Shaping a nanobody against a DUF86 domain-containing protein

We begin on a mostly helical surface of a DUF86 domain-containing protein from a Betaproteobacteria bacterium, where aromatic and aliphatic side chains lie among charged ones. A nanobody covers this patch with its three CDR loops. Every structure and binding effect we discuss is computed rather than measured.

Here is the target: MNVEELKRRAITFEEELKAICDQSPEATAFAKYEPIVEVIRRAKAGQIVGPEQIPGMHYWHFETEILWKYEAMAEAFSRFSLLLSGLER

And here is the starting nanobody: QVQLVESGGGLAKPGGSLRLSCVATGTGFKYNRMGWYRQAPGKDRELVAEITYDGKTNYADSVKGRFTISRDDAKNAVYLQMSDLKSEDTAVYYCNIRKYDLVNGILLRLEYWGQGTRVTVSS

A model of the two together, with the target as the first chain:
């Protein structure tokens, strides 16, 4: 696990979440989604030592528009989730 | 599977106009980005114009003010209005759609390409 790169991608993802947070109720809800908040915190602290997957993402993908409405956020999440999963590169 | 059908290419004189169309089929239309690329003989494929799902646009410097991209989500379509055509606009124009899809907890960026429509600008 490349802990330093995962931290950098977590910082970028958090910045993009903050940028969209006030733009819609669904953006606010996604930015506050506890599994997302918690995994970002652990990644920034260097506490993720192996592959993980974020629970509950089926809802956000299929029941909302959040993962394609805000492209900069979607790119940041895509890069973060690829590395987090261990599938990267 | 997404399928892209392009139309509207052809022959034009300098200063003329063409309208390219691209219709997407096969899946839902919550695409994050739609766009047009072009490839002239012997050159790399380059971005011409793109439009996000919320209507924000980006243009290559060489086409700013002459080309306009638009989308019609009810028809699953993206359009390129080309005006004031120049010989350097001669190329094959490709429709492109970028979407994000969740697979096993990973958000994947997927790209789909059309077969291309030829635009020739000659005196």
């Amino acid at each position: 696990m490349n802990v330093e790169e995962l931290k950098r991608r977590a910082i970028t993802f958090e910045e993009e979440l903050k940028a969209i947070c006030d733009q819609s109720p669904e953006a606010t809800a996604f930015a506050k989604y506890e599994p997302i908040v918690e995994v970002i915190r652990r990644a920034k602290a260097g506490q993720i030592v192996g592959p993980e997957q974020i629970p509950g993402m089926h809802y956000w993908h299929f029941e909302t528009e959040i993962l394609w409405k805000y492209e900069a956020m979607a790119e940041a999440f895509s890069r973060f989730s690829l590395l987090l999963s261990g599938l990267e590169r | 599977q997404v399928q892209l059908v392009e139309s509207g290419g052809g022959l034009a004189k300098p200063g003329g106009s063409l309208r390219l169309s691209c219709v997407a089929t096969g899946t839902g239309f919550k695409y994050n980005r739609m766009g047009w690329y072009r490839q002239a003989p012997g050159k790399d494929r380059e971005l011409v114009a793109e439009i996000t799902y919320d209507g924000k646009t980006n243009y290559a410097d060489s086409v700013k003010g002459r080309f306009t991209i638009s989308r019609d989500d009810a028809k699953n379509a993206v359009y390129l209005q080309m005006s004031d055509l120049k010989s350097e606009d001669t190329a094959v124009y490709y429709c492109n759609i970028r979407k994000y899809d969740l697979v096993n907890g990973i958000l994947l960026r997927l790209e789909y390409w059309g077969q291309g429509t030829r635009v020739t600008v000659s005196s």

Numbering runs sequentially along each chain, with no antibody scheme. Mutations are always in the binder, and each candidate is compared with the parent sequence, the best design so far.

1. We start in CDR3 with Tyr100Ala. The tyrosine rests against the target's Ala74, Glu75 and Ser78 and hydrogen-bonds to Glu75. The variant's predicted grip loosens, so the parent stays. No reliable complex emerges; presumably a methyl group cannot cover the helix as the ring does.

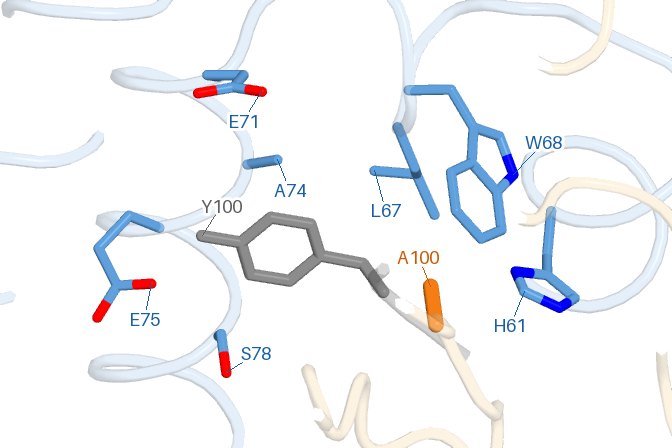
Tyr100Ala near the target's Ala74, Glu75 and Ser78, with the old side chain gray, the new one orange and target residues blue. The close-ups each come from a single predicted structure, whose polar contacts are dashed; only those that persist from model to model count as bonds in the text.

2. In CDR2, Asp54Val replaces an aspartate that only grazes the target's Lys69. Should it be adopted, the target is expected to be held more tightly, so we carry it forward. Valine settles against Lys69, probably exploiting the hydrocarbon stem that a lysine offers beneath its charge.

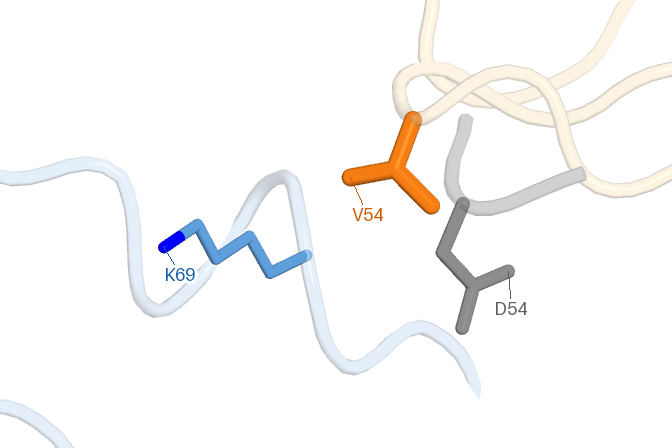
Asp54Val beside the target's Lys69.

3. The binder is next altered in CDR1 by Lys30Arg and Tyr31Ile. The lysine leans on the target's Trp68, which the tyrosine just brushes. The modelled grip tightens, and both mutations stay. Arginine and isoleucine meet Trp68 much as their predecessors did, so the contacts do not explain the gain.

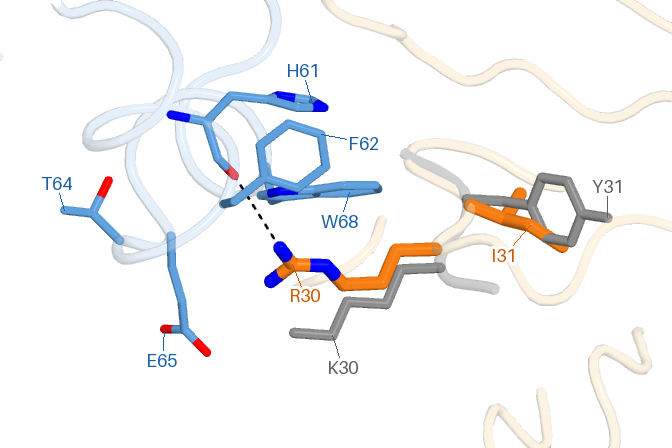
Lys30Arg and Tyr31Ile near the target's Thr64, Glu65 and Trp68.

4. Now take Phe29Tyr, Asn32Ala and Lys99Thr together. Only the asparagine has steady contacts, lying against the target's Trp68 and hydrogen-bonding to its Leu67 backbone. The predicted grip tightens, and this becomes the parent sequence. Tyr29 reaches the target's His61, while Ala32 and Thr99 skim Trp68. The binder's Tyr53 gains packing on the target's Lys69, and its Tyr100 leaves Ser78. The new aromatic contact may help, but we cannot apportion credit.

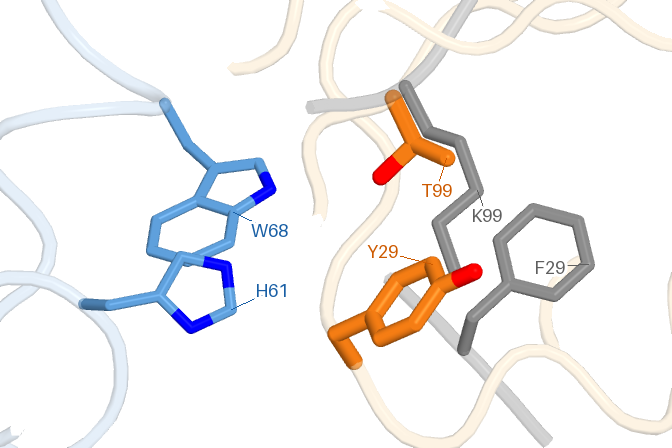
Phe29Tyr and Lys99Thr with the target's His61 and Trp68.

5. Leu102Gly removes a CDR3 side chain nestled against the target's Met57 and His61. Should it be adopted, the predicted hold is far weaker, so we keep leucine. The variant finds no dependable placement. Glycine likely both forfeits hydrophobic packing and makes the loop floppier.

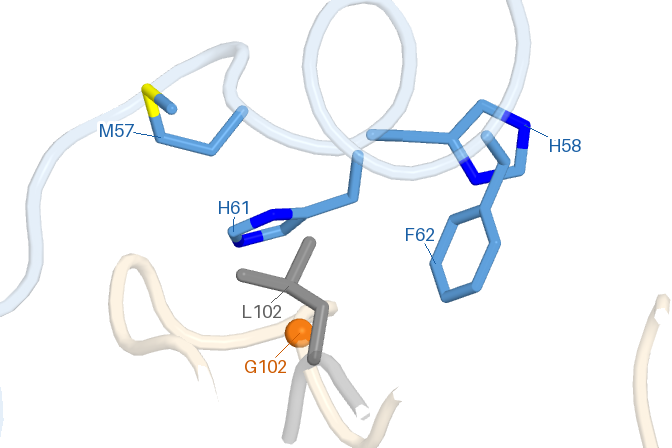
Leu102Gly beside the target's Met57, His58, His61 and Phe62.

6. Here the binder is altered by Ala32Val and Asp101Met, whose original residues lightly touch the target's Trp68 and His61, respectively. Its computed grip loosens sharply, and we drop both. With no trustworthy complex to inspect, this pair alone cannot tell us which mutation is responsible.

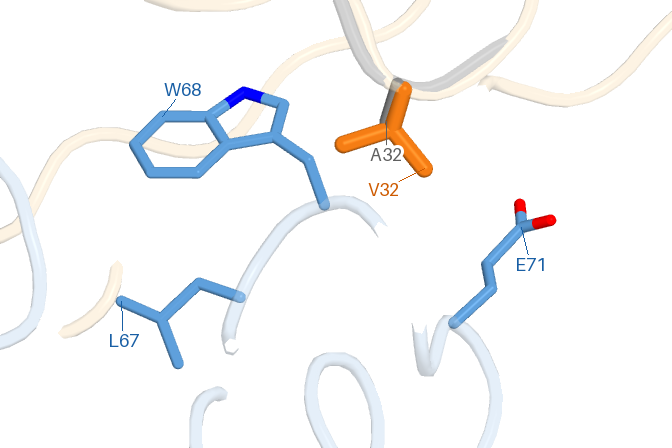
Ala32Val, laid onto the parent's pose, near the target's Leu67, Trp68 and Glu71.

7. This candidate combines Tyr100Phe, Asn104His and Leu107Tyr in CDR3. Tyr100 meets the target's Ala74 and Glu75, with hydrogen bonds to Glu75 and, through backbone, His61. Asn104 grazes the target's Gln53, and Leu107 sits among its Leu67, Ala74, Phe77 and Ser78. The predicted grip loosens greatly, and the parent stands. The binding arrangement is uncertain. Tyrosine may overfill the leucine's niche, though nothing here isolates that effect.

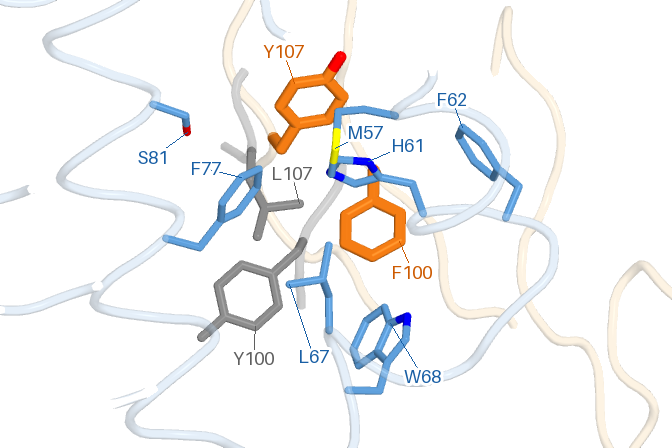
Leu107Tyr and Tyr100Phe amid target residues including His61, Leu67, Trp68 and Phe77.

8. Arg30Tyr replaces an arginine that lies against the target's Trp68 and shares a backbone hydrogen bond with it. Should it be adopted, we expect a much weaker hold, so arginine remains. No convincing complex forms. Perhaps this spot suits a long, flexible, positive chain, like arginine or the original lysine, better than a rigid ring.

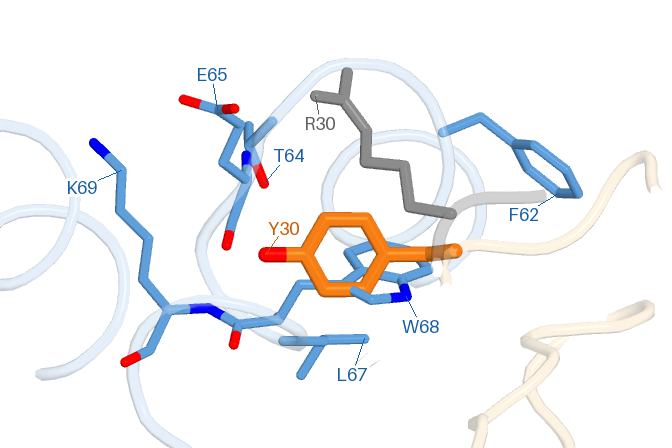
Arg30Tyr, laid onto the parent's pose, near the target's Thr64, Glu65 and Trp68.

9. Next door, the binder is altered by Ile31Tyr, restoring the starting residue where isoleucine scarcely reaches the target's Trp68. The modelled grip loosens greatly, and we retain isoleucine. The variant cannot be placed with confidence. Since the starting design accommodates tyrosine, the intervening mutations may have changed what this loop accepts.

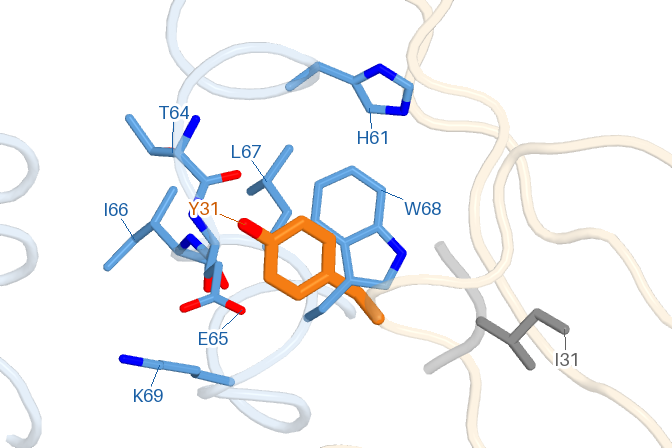
Ile31Tyr, laid onto the parent's pose, near the target's His61, Glu65 and Trp68.

10. We now pair Tyr100Phe with Ile106Val. The tyrosine has the contacts we saw in candidate 7, and the isoleucine rests on the target's Leu82, Ser85 and Leu87. The predicted grip tightens, and both enter the parent sequence. Phe100 keeps the target's Ala74 and Glu75 without the hydrogen bonds, while Val106 keeps both leucines and trades Ser85 for Ser81. Neither earns sole credit, but the hydroxyl appears dispensable, which shifts suspicion in candidate 7 toward its other mutations.

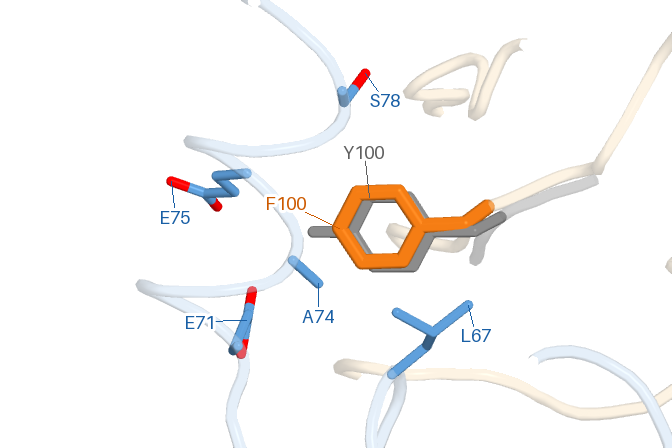
Tyr100Phe near the target's Ala74, Glu75 and Ser78.

11. Gly28Ile changes a CDR1 glycine that makes no lasting contact with the target. Should it be adopted, the computed hold is tighter, so it goes forward. Isoleucine makes no lasting contact either, leaving the gain unexplained by the interface. It might restrain the loop, but that is conjecture.

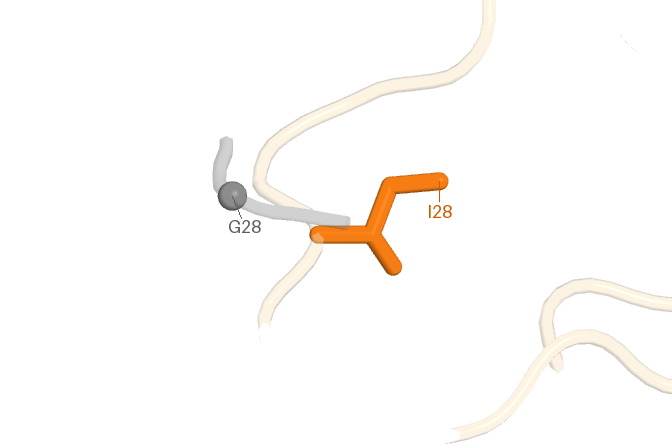
Gly28Ile, with no target residue close enough to be drawn.

12. The binder is altered across its CDRs by Ile31Leu, Tyr53Asn and Arg109Tyr. Ile31 brushes the target's Trp68; Tyr53 covers its Glu65, Trp68 and Lys69, hydrogen-bonding to Glu65; and Arg109 forms a salt bridge with its Glu75. The predicted grip loosens greatly, and none is kept.

Leu31 loses touch, Asn53 has only a hydrogen bond to the target's Trp68 backbone, and Tyr109 meets its Glu71, Glu75 and Ser78 without a salt bridge. The binder's Tyr29 and Arg30 lose hydrogen bonds to the target's backbone, and its Ala32 slips off Trp68. Fresh contacts from the binder's Arg33, Leu102 and Leu108 apparently cannot compensate.

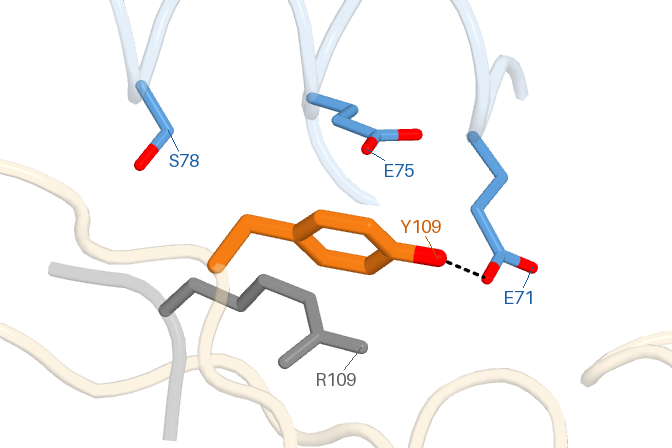
Arg109Tyr with the target's Glu71, Glu75 and Ser78.

13. Consider Tyr53Glu, Arg98Lys and Leu107Ile. Tyr53 and Leu107 sit as already described, while Arg98 only skims the target's Glu71 and Glu75. The expected grip is far looser, so the parent stays. No credible arrangement emerges. Glutamate could repel the target's Glu65, and isoleucine's earlier branch could fit the niche poorly, but we cannot separate the causes.

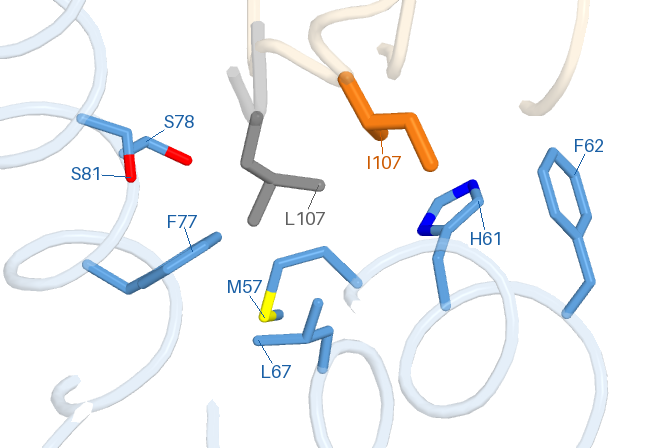
Leu107Ile among target residues including Leu67, Phe77, Ser78 and Ser81.

14. Thr99Ile and Phe100Val change neighbours in CDR3. The threonine grazes the target's Trp68, and the phenylalanine now spans its Trp68, Ala74 and Glu75. Should both be adopted, the predicted hold is much weaker, so we decline them. Ile99 still just grazes Trp68, and Val100 retains only that tryptophan. The binder's Ala32 and Tyr53 stop packing against it, although its Arg98 gains a salt bridge to the target's Glu71 and its Asn104 a backbone hydrogen bond with Gln53. Together with Tyr100Ala, this suggests that position 100 needs a ring's reach.

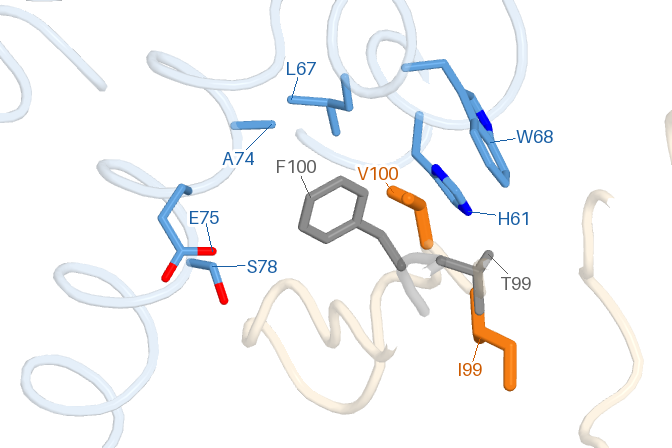
Phe100Val and Thr99Ile near the target's Trp68, Ala74 and Glu75.

15. The binder is altered by Leu107Trp alone. Besides filling its niche, the leucine makes backbone hydrogen bonds with the target's Ser78 and Ser81. The modelled grip loosens greatly, and leucine stays. Tryptophan lies against the target's His61 and Phe62 instead, giving up those bonds, and the binder's Ala32 parts from Trp68. The indole is probably too large for the niche.

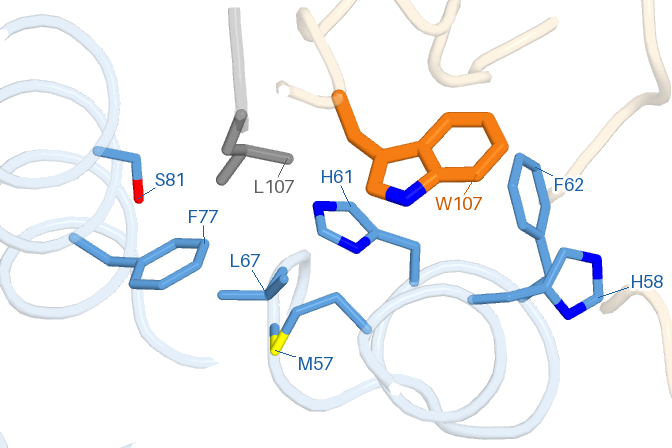
Leu107Trp near the target's His61, Phe62, Leu67 and Phe77.

16. We revisit Ala32Val by itself, with alanine now resting against the target's Trp68. The predicted grip neither tightens nor loosens appreciably, so the parent is unchanged. Valine keeps Trp68 and adds the target's Glu71, to no clear benefit. This points toward Asp101Met in candidate 6, although the parent has changed since then.

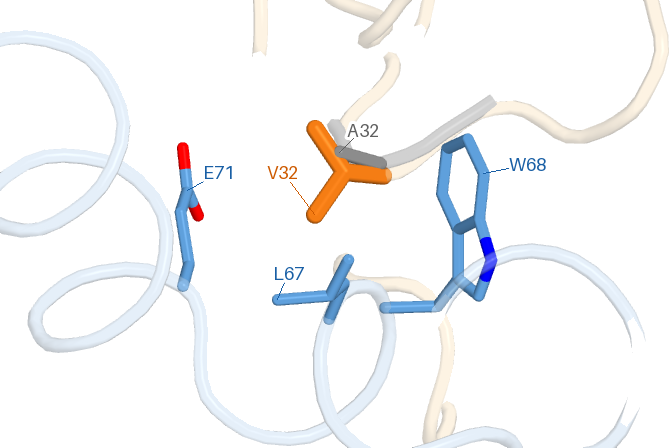
Ala32Val beside the target's Leu67, Trp68 and Glu71.

Our best design is therefore candidate 11, carrying Gly28Ile, Phe29Tyr, Lys30Arg, Tyr31Ile, Asn32Ala, Asp54Val, Lys99Thr, Tyr100Phe and Ile106Val. It is predicted to bind far better than the start, through a confidently modelled interface.

Its sequence is: QVQLVESGGGLAKPGGSLRLSCVATGTIYRIARMGWYRQAPGKDRELVAEITYVGKTNYADSVKGRFTISRDDAKNAVYLQMSDLKSEDTAVYYCNIRTFDLVNGVLLRLEYWGQGTRVTVSS

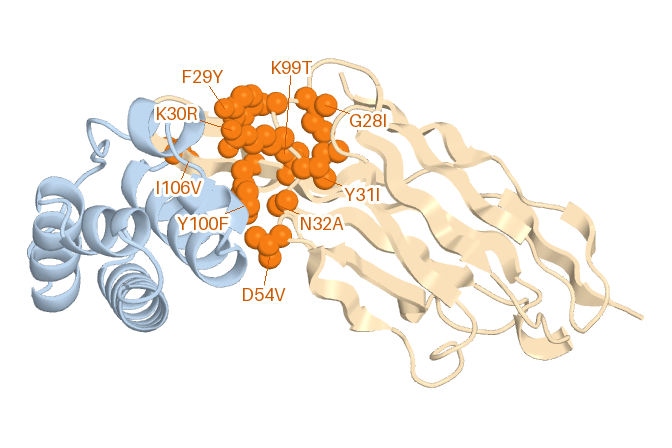
The final complex, with the target pale blue, the binder pale orange and side chains that differ from the start as orange spheres.

So what does this target want? The predictions favor surrounding its Trp68 with the binder's Tyr29, Arg30, Tyr53, an aromatic ring at 100 and a small residue at 32. They favor leucine at binder position 102 against the target's Met57 and His61, and at 107 among its Leu67, Ala74, Phe77 and Ser78. Valines at binder positions 54 and 106 suit the target's Lys69 and its Leu82 and Leu87, respectively. The binder's Arg33 and Arg109 pair with the target's Glu71 and Glu75, though neither is tested alone, and isoleucines at binder positions 28 and 31 are favored for reasons the contacts leave open.

In the binder, the predictions argue against small side chains at 100 or 102, bulky rings at 107, and tyrosine at 30 or 31 in the final loop. Less directly, they discourage replacing Tyr53 or putting methionine at 101.